How can a small protein cover a patch of aromatic rings while also satisfying the charged side chains and exposed backbone around it? That is the problem posed by this site on a bacterial phosphoribosyltransferase, since polar groups that lose contact with water need new partners.

Target sequence: MFTVRTRDNYKYFKLVHGKRDLVLSWKKGKSEFPQELYEQLVKVVERYFCGFDILTVPAPSFHDYSDNYPIWEIAKKVARDTGMEAKVLFPEKSGKTRKHYTGWRQKKVQDIKLGPGFFVLVIDDIVTTGNTMGITFEAILRKGSYPCGLVIT

Starting design, a 64-residue minibinder: MKVKYTIKGNEVTGEDITPEDLKIVERIVKKIKETKDKDVAAFYLSELKDYLNDVAKGVKFKVL

All structures and outcomes here are computed predictions, with no experiment behind them. At each step, a script makes one or more replacements in the current lead, which is initially the starting design.

## Step 1: Positions 24, 43 and 59

Q: What do I24L, F43W and V59T do together? Binder Ile24, in helix 1, rests against target Gly117, Phe119, Ser145 and Tyr146. Binder Phe43, in helix 2, sits among target Phe13, Tyr48, Phe49 and Cys148, while the binder's loop residue Val59 grazes target Asn9.

A: The design is far less likely to bind, by the model, and has no reliable placement. Tryptophan may crowd the aromatic cluster, but its effect is not isolated.

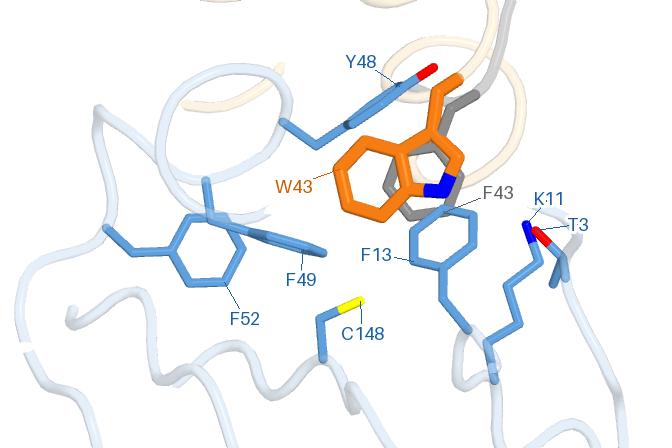
F43W, with the old side chain gray, the new one orange, and target residues including Phe13, Tyr48 and Phe49 blue. In every panel, a dashed line is a polar contact in that particular model; the text goes by what most predictions agree on, which may be fewer bonds.

## Step 2: Position 27

Q: How does R27F fare? Binder Arg27, in helix 1, forms a salt bridge with target Asp53, hydrogen-bonds to the target's Gly51 backbone and lies against its Phe119.

A: The modelled interaction gets much weaker. The ring touches target Gly51, Phe52 and Phe119, but both polar links disappear, and nonpolar contact probably cannot make up for them.

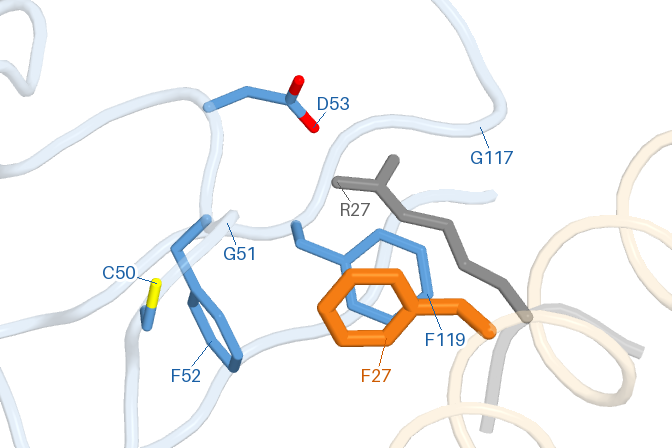
R27F beside target Gly51, Phe52, Asp53 and Phe119.

## Step 3: Position 39

Q: Binder Asp39, in helix 2, pairs with target Arg47. What happens when D39E lengthens it?

A: The modelled interface holds about level, and the current lead stays. Glutamate keeps the salt bridge and adds a hydrogen bond to target Tyr48, while binder Lys31 loses its packing. Either acid seems to serve here.

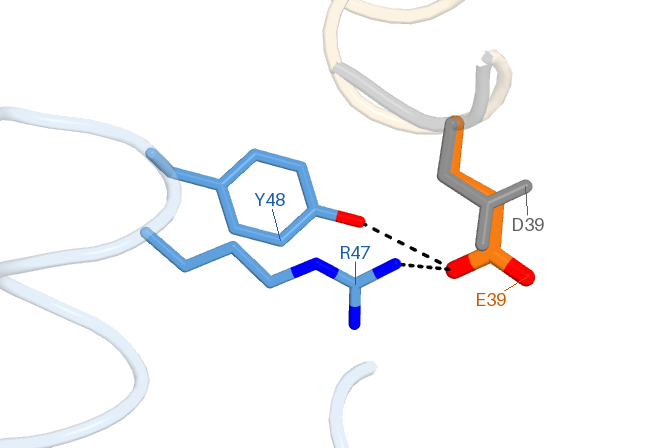
D39E with target Arg47 and Tyr48.

## Step 4: Position 31

Q: What comes of K31N? Binder Lys31, in helix 1, stretches along target Phe52 and Phe119 and hydrogen-bonds to the backbone of target Cys50.

A: The modelled interface deteriorates sharply. Asparagine only brushes target Phe119, and is probably too short and polar to cover the ring as lysine's hydrocarbon stem does.

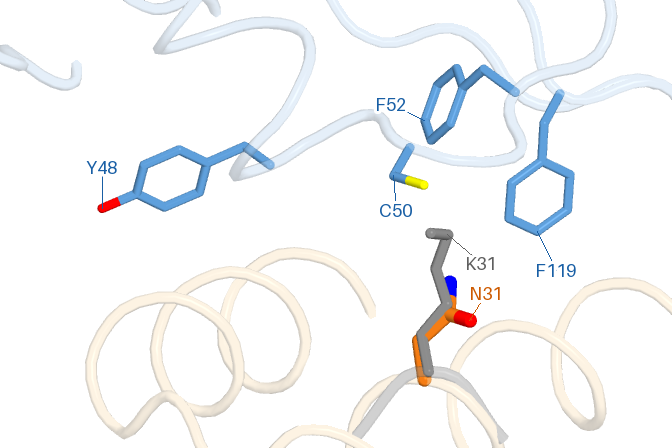
K31N near target Cys50, Phe52 and Phe119.

## Step 5: Positions 27, 43 and 50

Q: What about R27V, F43V and D50Q? Binder Arg27 pairs with target Asp53, binder Phe43 occupies the aromatic cluster, and binder Asp50, in helix 2, pairs with target Lys11.

A: By the model, binding becomes far less likely. No dependable complex emerges, plausibly because salt bridges and a large ring go at once, though their shares cannot be separated.

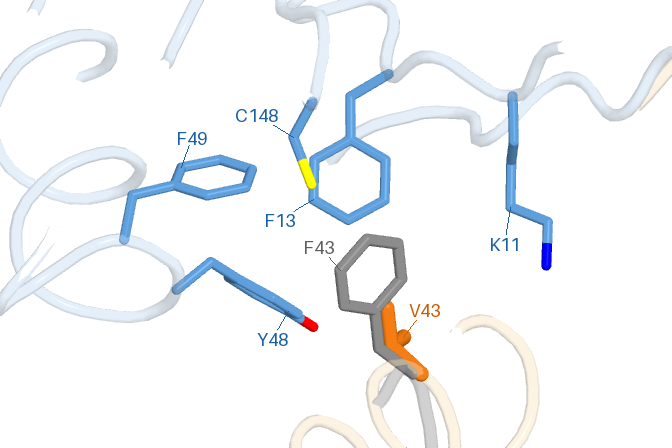
F43V overlaid on the earlier design's pose, with target Phe13, Tyr48, Phe49 and Cys148.

## Step 6: Position 47

Q: Binder Glu47, in helix 2, forms a salt bridge with target Lys11 and a hydrogen bond with target Tyr146. What does the shorter acid of E47D do?

A: The modelled interaction is essentially unchanged, and the replacement is not kept. Aspartate gives up the salt bridge but touches target Tyr146 and still bonds to it, suggesting that this bridge is dispensable.

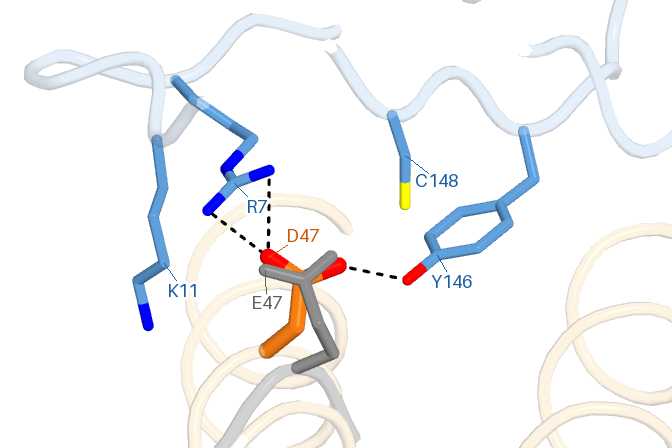
E47D with target Lys11 and Tyr146.

## Step 7: Positions 27, 47 and 61

Q: How do R27V, E47D and F61L combine? Binder Arg27 engages target Asp53, binder Glu47 meets target Lys11 and Tyr146, and binder Phe61, in strand 3, leans on target Glu138 and Leu141.

A: This variant is much less likely to bind, by the model, which cannot place it with confidence. Since E47D alone is tolerated, suspicion falls on losing the arginine, although F61L may contribute.

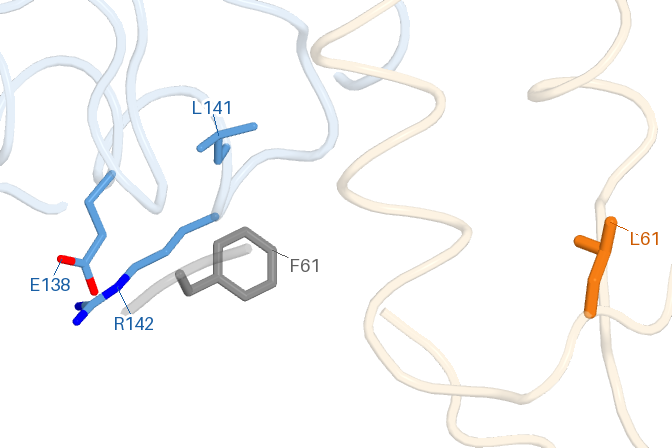
F61L superimposed on the earlier design's pose, near target Glu138, Leu141 and Arg142.

## Step 8: Positions 27, 31 and 44

Q: What follows from R27M, K31W and Y44A? The binder's Arg27, Lys31 and helix 2 residue Tyr44 hydrogen-bond to the target backbone at Gly51, Cys50 and Tyr48, respectively.

A: The modelled interface deteriorates severely, leaving no trustworthy arrangement. Backbone bonds demand precise geometry, so changing all these donors may remove what aligns the helices.

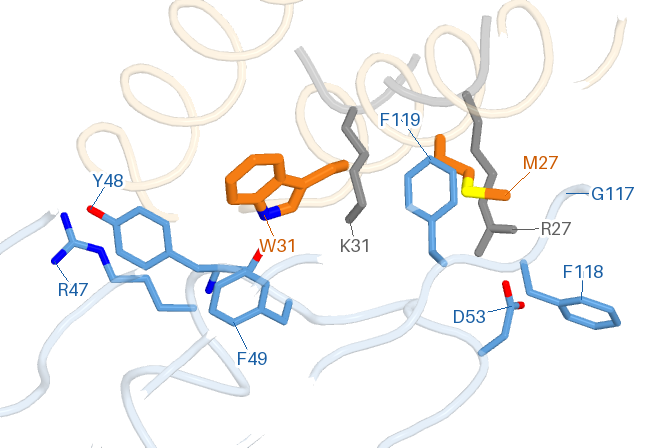
K31W and R27M laid onto the earlier design's pose, with target Tyr48, Asp53 and Phe119.

## Step 9: Position 47 again

Q: What if E47V puts a nonpolar side chain where the binder's glutamate links target Lys11 and Tyr146?

A: A much weaker modelled interaction results. Valine touches both residues but bonds to neither. Given that aspartate is tolerated, the likely cost is losing the hydrogen bond to target Tyr146, or the negative charge itself.

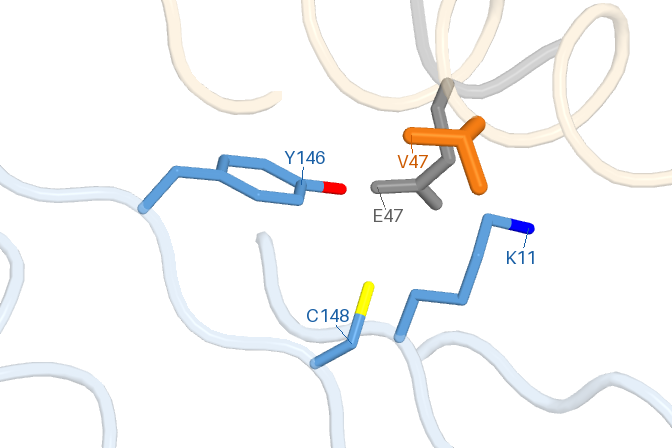
E47V beside target Lys11, Tyr146 and Cys148.

## Step 10: Positions 24, 51 and 62

Q: Where do I24T, Y51F and K62I take the design? Binder Ile24 covers target Gly117, Phe119, Ser145 and Tyr146, and binder Tyr51, in helix 2, also meets that tyrosine. Binder Lys62, in strand 3, has no lasting target contact.

A: The modelled interface deteriorates greatly, and the binder shifts. Phenylalanine retains the contact with target Tyr146, but threonine loses target Gly117 and Ser145. Reduced coverage at position 24 is a plausible, unproven cause.

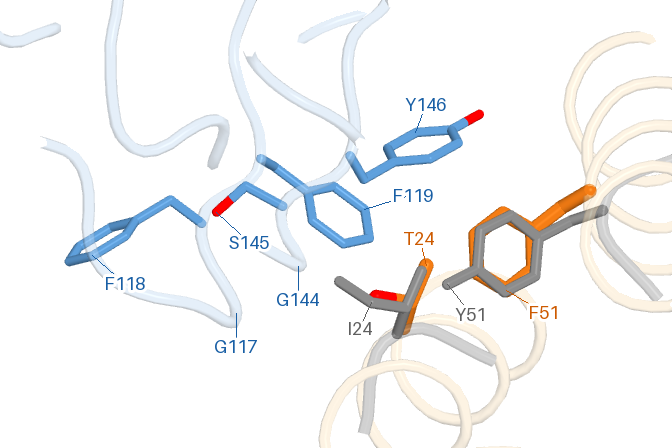
I24T and Y51F with target Gly117, Phe119, Ser145 and Tyr146.

## Step 11: Position 60

Q: Binder Lys60, in strand 3, makes no persistent contact with the target. What is the effect of K60W?

A: The design is less likely to bind, by the model. The binder moves, yet tryptophan finds no steady partner either, so the contacts leave the decline unexplained.

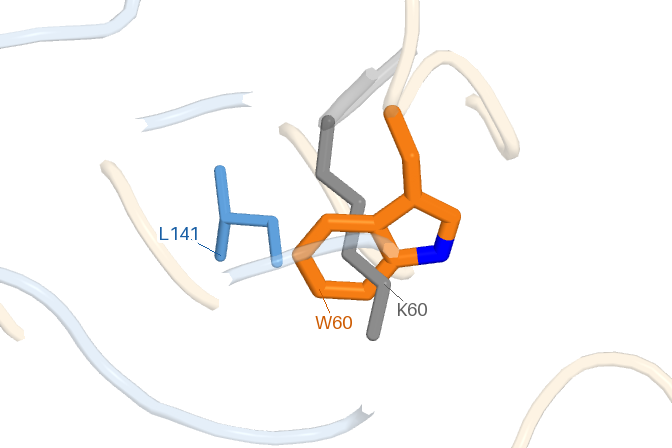
K60W near target Leu141.

## Step 12: Position 18

Q: Binder Thr18 lies in a loop with no regular target partner. What happens when T18S removes its methyl group?

A: The modelled interface improves, and this becomes the current lead. Serine also lacks a partner, but binder Arg27 gains a hydrogen bond to the backbone of target Gly117, and binder Glu47 settles against target Tyr146. The benefit appears indirect, perhaps through an adjustment of the loop before helix 1.

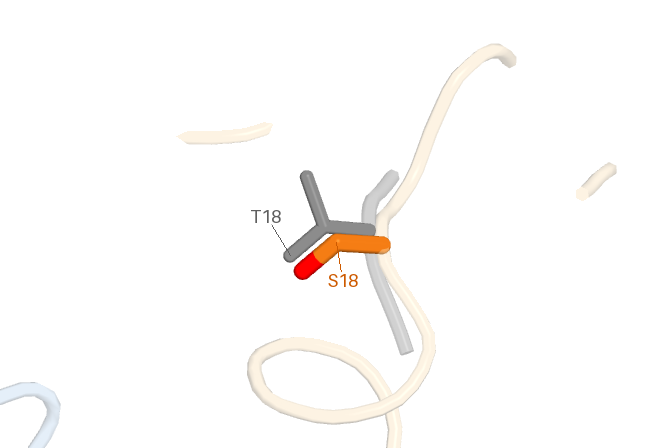
T18S, with no target residue close enough to draw.

## Step 13: Position 20

Q: With T18S carried forward, what does E20T do? Binder Glu20, in helix 1, has no stable contact with the target.

A: By the model, binding is about as likely as before, so the current lead stands. Threonine reaches target Pro116, a contact apparently too modest to matter alone.

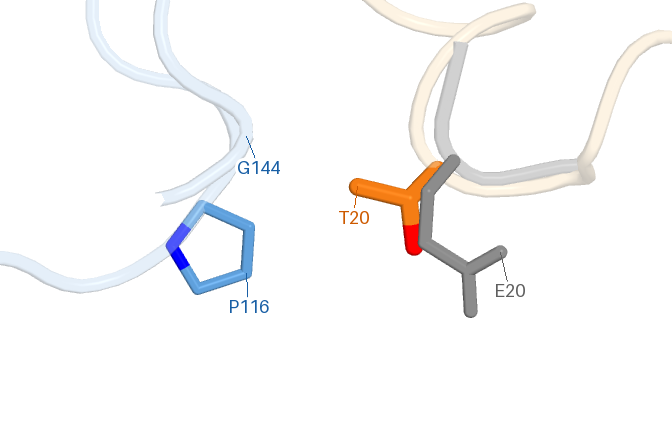
E20T with target Pro116 and Gly144.

## Step 14: Position 44

Q: Binder Tyr44 hydrogen-bonds to the backbone of target Tyr48. How does the design respond when Y44F deletes its hydroxyl?

A: The modelled interaction gets far weaker. The ring now lies against target Phe52, the binder shifts, and binder Phe43 loses target Phe49. The hydroxyl's bond probably holds helix 2 in register.

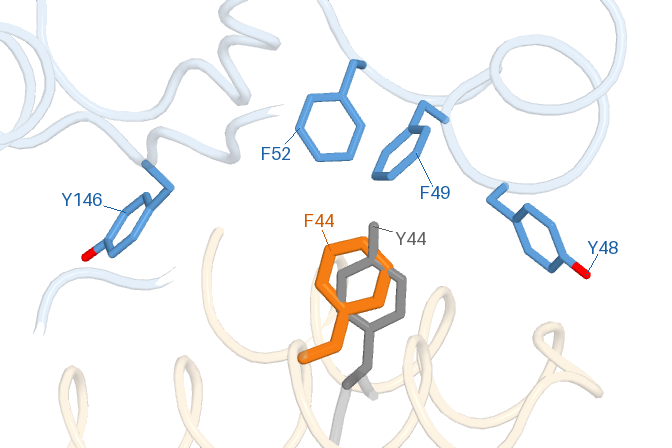
Y44F among target Tyr48, Phe49, Phe52 and Tyr146.

## Step 15: Positions 26, 31 and 50

Q: What do E26Q, K31N and D50Y bring? Binder Glu26, in helix 1, has no steady target partner, binder Lys31 meets target Cys50, Phe52 and Phe119, and binder Asp50 pairs with target Lys11.

A: The modelled interface deteriorates markedly. In a shifted arrangement, tyrosine contacts target Arg5, Tyr10 and Lys11 and bonds to that lysine's backbone, but the salt bridge is gone. Asparagine again scarcely reaches target Phe119, and step 4 suggests it could account for the decline by itself.

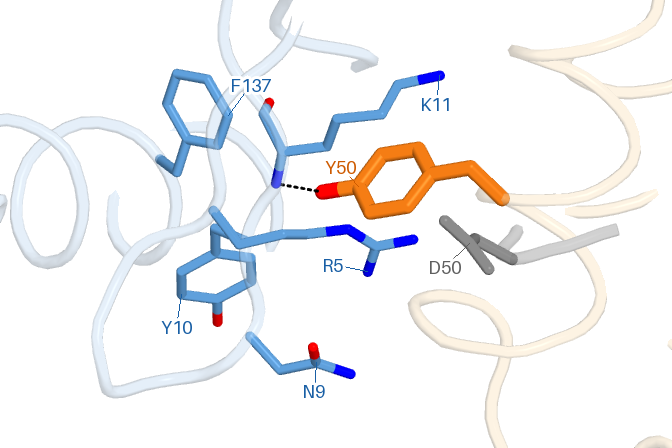
D50Y beside target Arg5, Tyr10 and Lys11.

## Step 16: Positions 37, 39 and 43

Q: How do D37N, D39N and F43Y turn out? The binder's loop residue Asp37 and nearby Asp39 both pair with target Arg47, while binder Phe43 touches target Tyr48, Phe49 and Cys148.

A: Binding is much less likely, by the model, with no convincing placement. Neutralizing the acids could be responsible, as could pushing a hydroxyl into a nonpolar cluster.

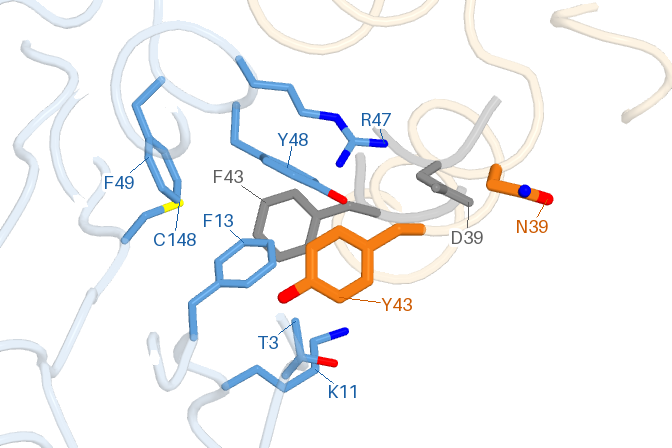
F43Y and D39N overlaid on the earlier design's pose, with target Phe13, Arg47, Tyr48 and Phe49.

## Step 17: Positions 20, 31 and 54

Q: What results from E20T, K31I and D54L? Binder Lys31 bonds to the backbone of target Cys50 and covers target Phe52 and Phe119. The binder's Glu20 and helix 2 residue Asp54 lack steady target contacts.

A: The modelled interaction gets stronger, and all three replacements enter the current lead. Threonine meets target Pro116, isoleucine rests on target Phe119, and leucine reaches target Tyr10. Added nonpolar contact may outweigh the lost backbone bonds to target Cys50 and Gly117. E20T alone changes little, which points toward the other replacements or the combination.

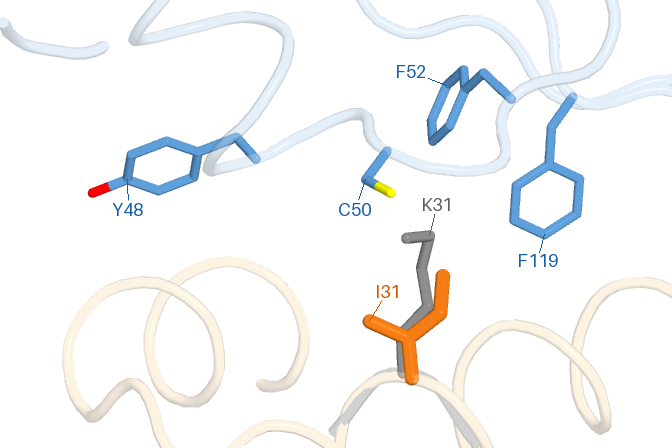
K31I near target Cys50, Phe52 and Phe119.

## Step 18: Position 44 again

Q: What does Y44T, with its hydroxyl on a smaller side chain, do where binder Tyr44 bonds to the backbone of target Tyr48?

A: The design becomes far less likely to bind, by the model, and its position is uncertain. Threonine is probably too short to make the bond. Together with Y44F, this suggests that both reach and hydroxyl matter.

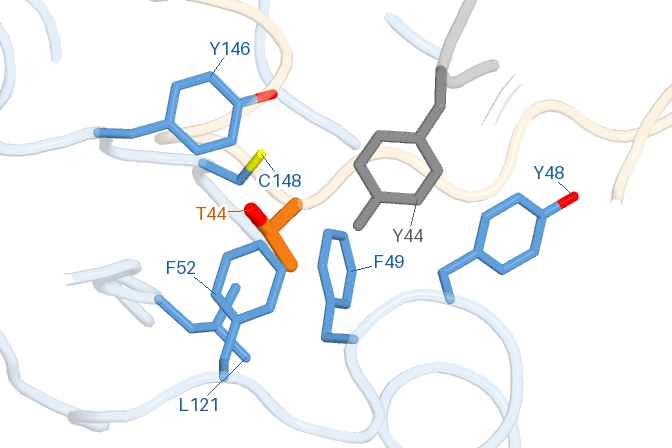
Y44T set onto the earlier design's pose, with target Tyr48, Phe49 and Phe52.

## Step 19: Positions 37, 50 and 51

Q: What happens with D37S, D50N and Y51S? In the current lead, binder Asp37 pairs with target Arg47, binder Asp50 pairs with target Arg5 and Lys11, and binder Tyr51 lies against target Leu141 and Tyr146.

A: The modelled interface deteriorates steeply, and no reliable complex remains. Lost charge pairing and lost ring contact may both contribute.

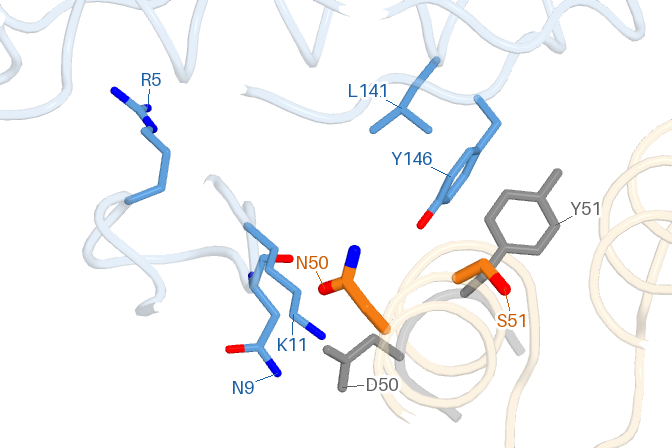
Y51S and D50N with target Arg5, Lys11, Leu141 and Tyr146.

## What the predictions favor

The best design overall comes from step 17 and carries T18S, E20T, K31I and D54L. It has a confidently predicted interface and is more likely to bind than the starting design, by the model.

Final sequence: MKVKYTIKGNEVTGEDISPTDLKIVERIVKIIKETKDKDVAAFYLSELKDYLNLVAKGVKFKVL

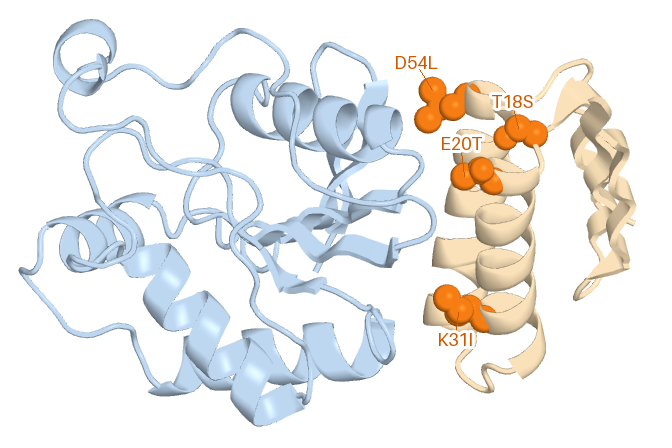
The whole final complex, with the target pale blue, the binder pale orange and side chains that differ from the start as orange spheres.

The predictions favor two helices that combine nonpolar coverage with well-placed polar bonds. On binder helix 1, they favor arginine at 27 for target Asp53 and the neighboring backbone, with isoleucines at 24, 28 and 31 around target Phe119. On helix 2, they favor tyrosine at 44 to reach the backbone of target Tyr48, and either acid at 47 to bond with target Tyr146.

Support is less direct for phenylalanine at binder position 43 in the aromatic cluster, a ring at 51, leucine at 54 against target Tyr10, acids at 37 and 39 facing target Arg47, and an acid at 50 facing target Arg5 and Lys11. Like the isoleucines, these rest mainly on contacts and combined replacements. Serine at 18 is favored without any steady target contact.

The clearest things to avoid, by the model, are phenylalanine at 27, asparagine at 31, phenylalanine or threonine at 44, valine at 47 and, less severely, tryptophan at 60. Extra nonpolar contact looks most promising when it leaves the polar bonds of binder positions 27, 44 and 47 to target Asp53, Tyr48 and Tyr146 in place.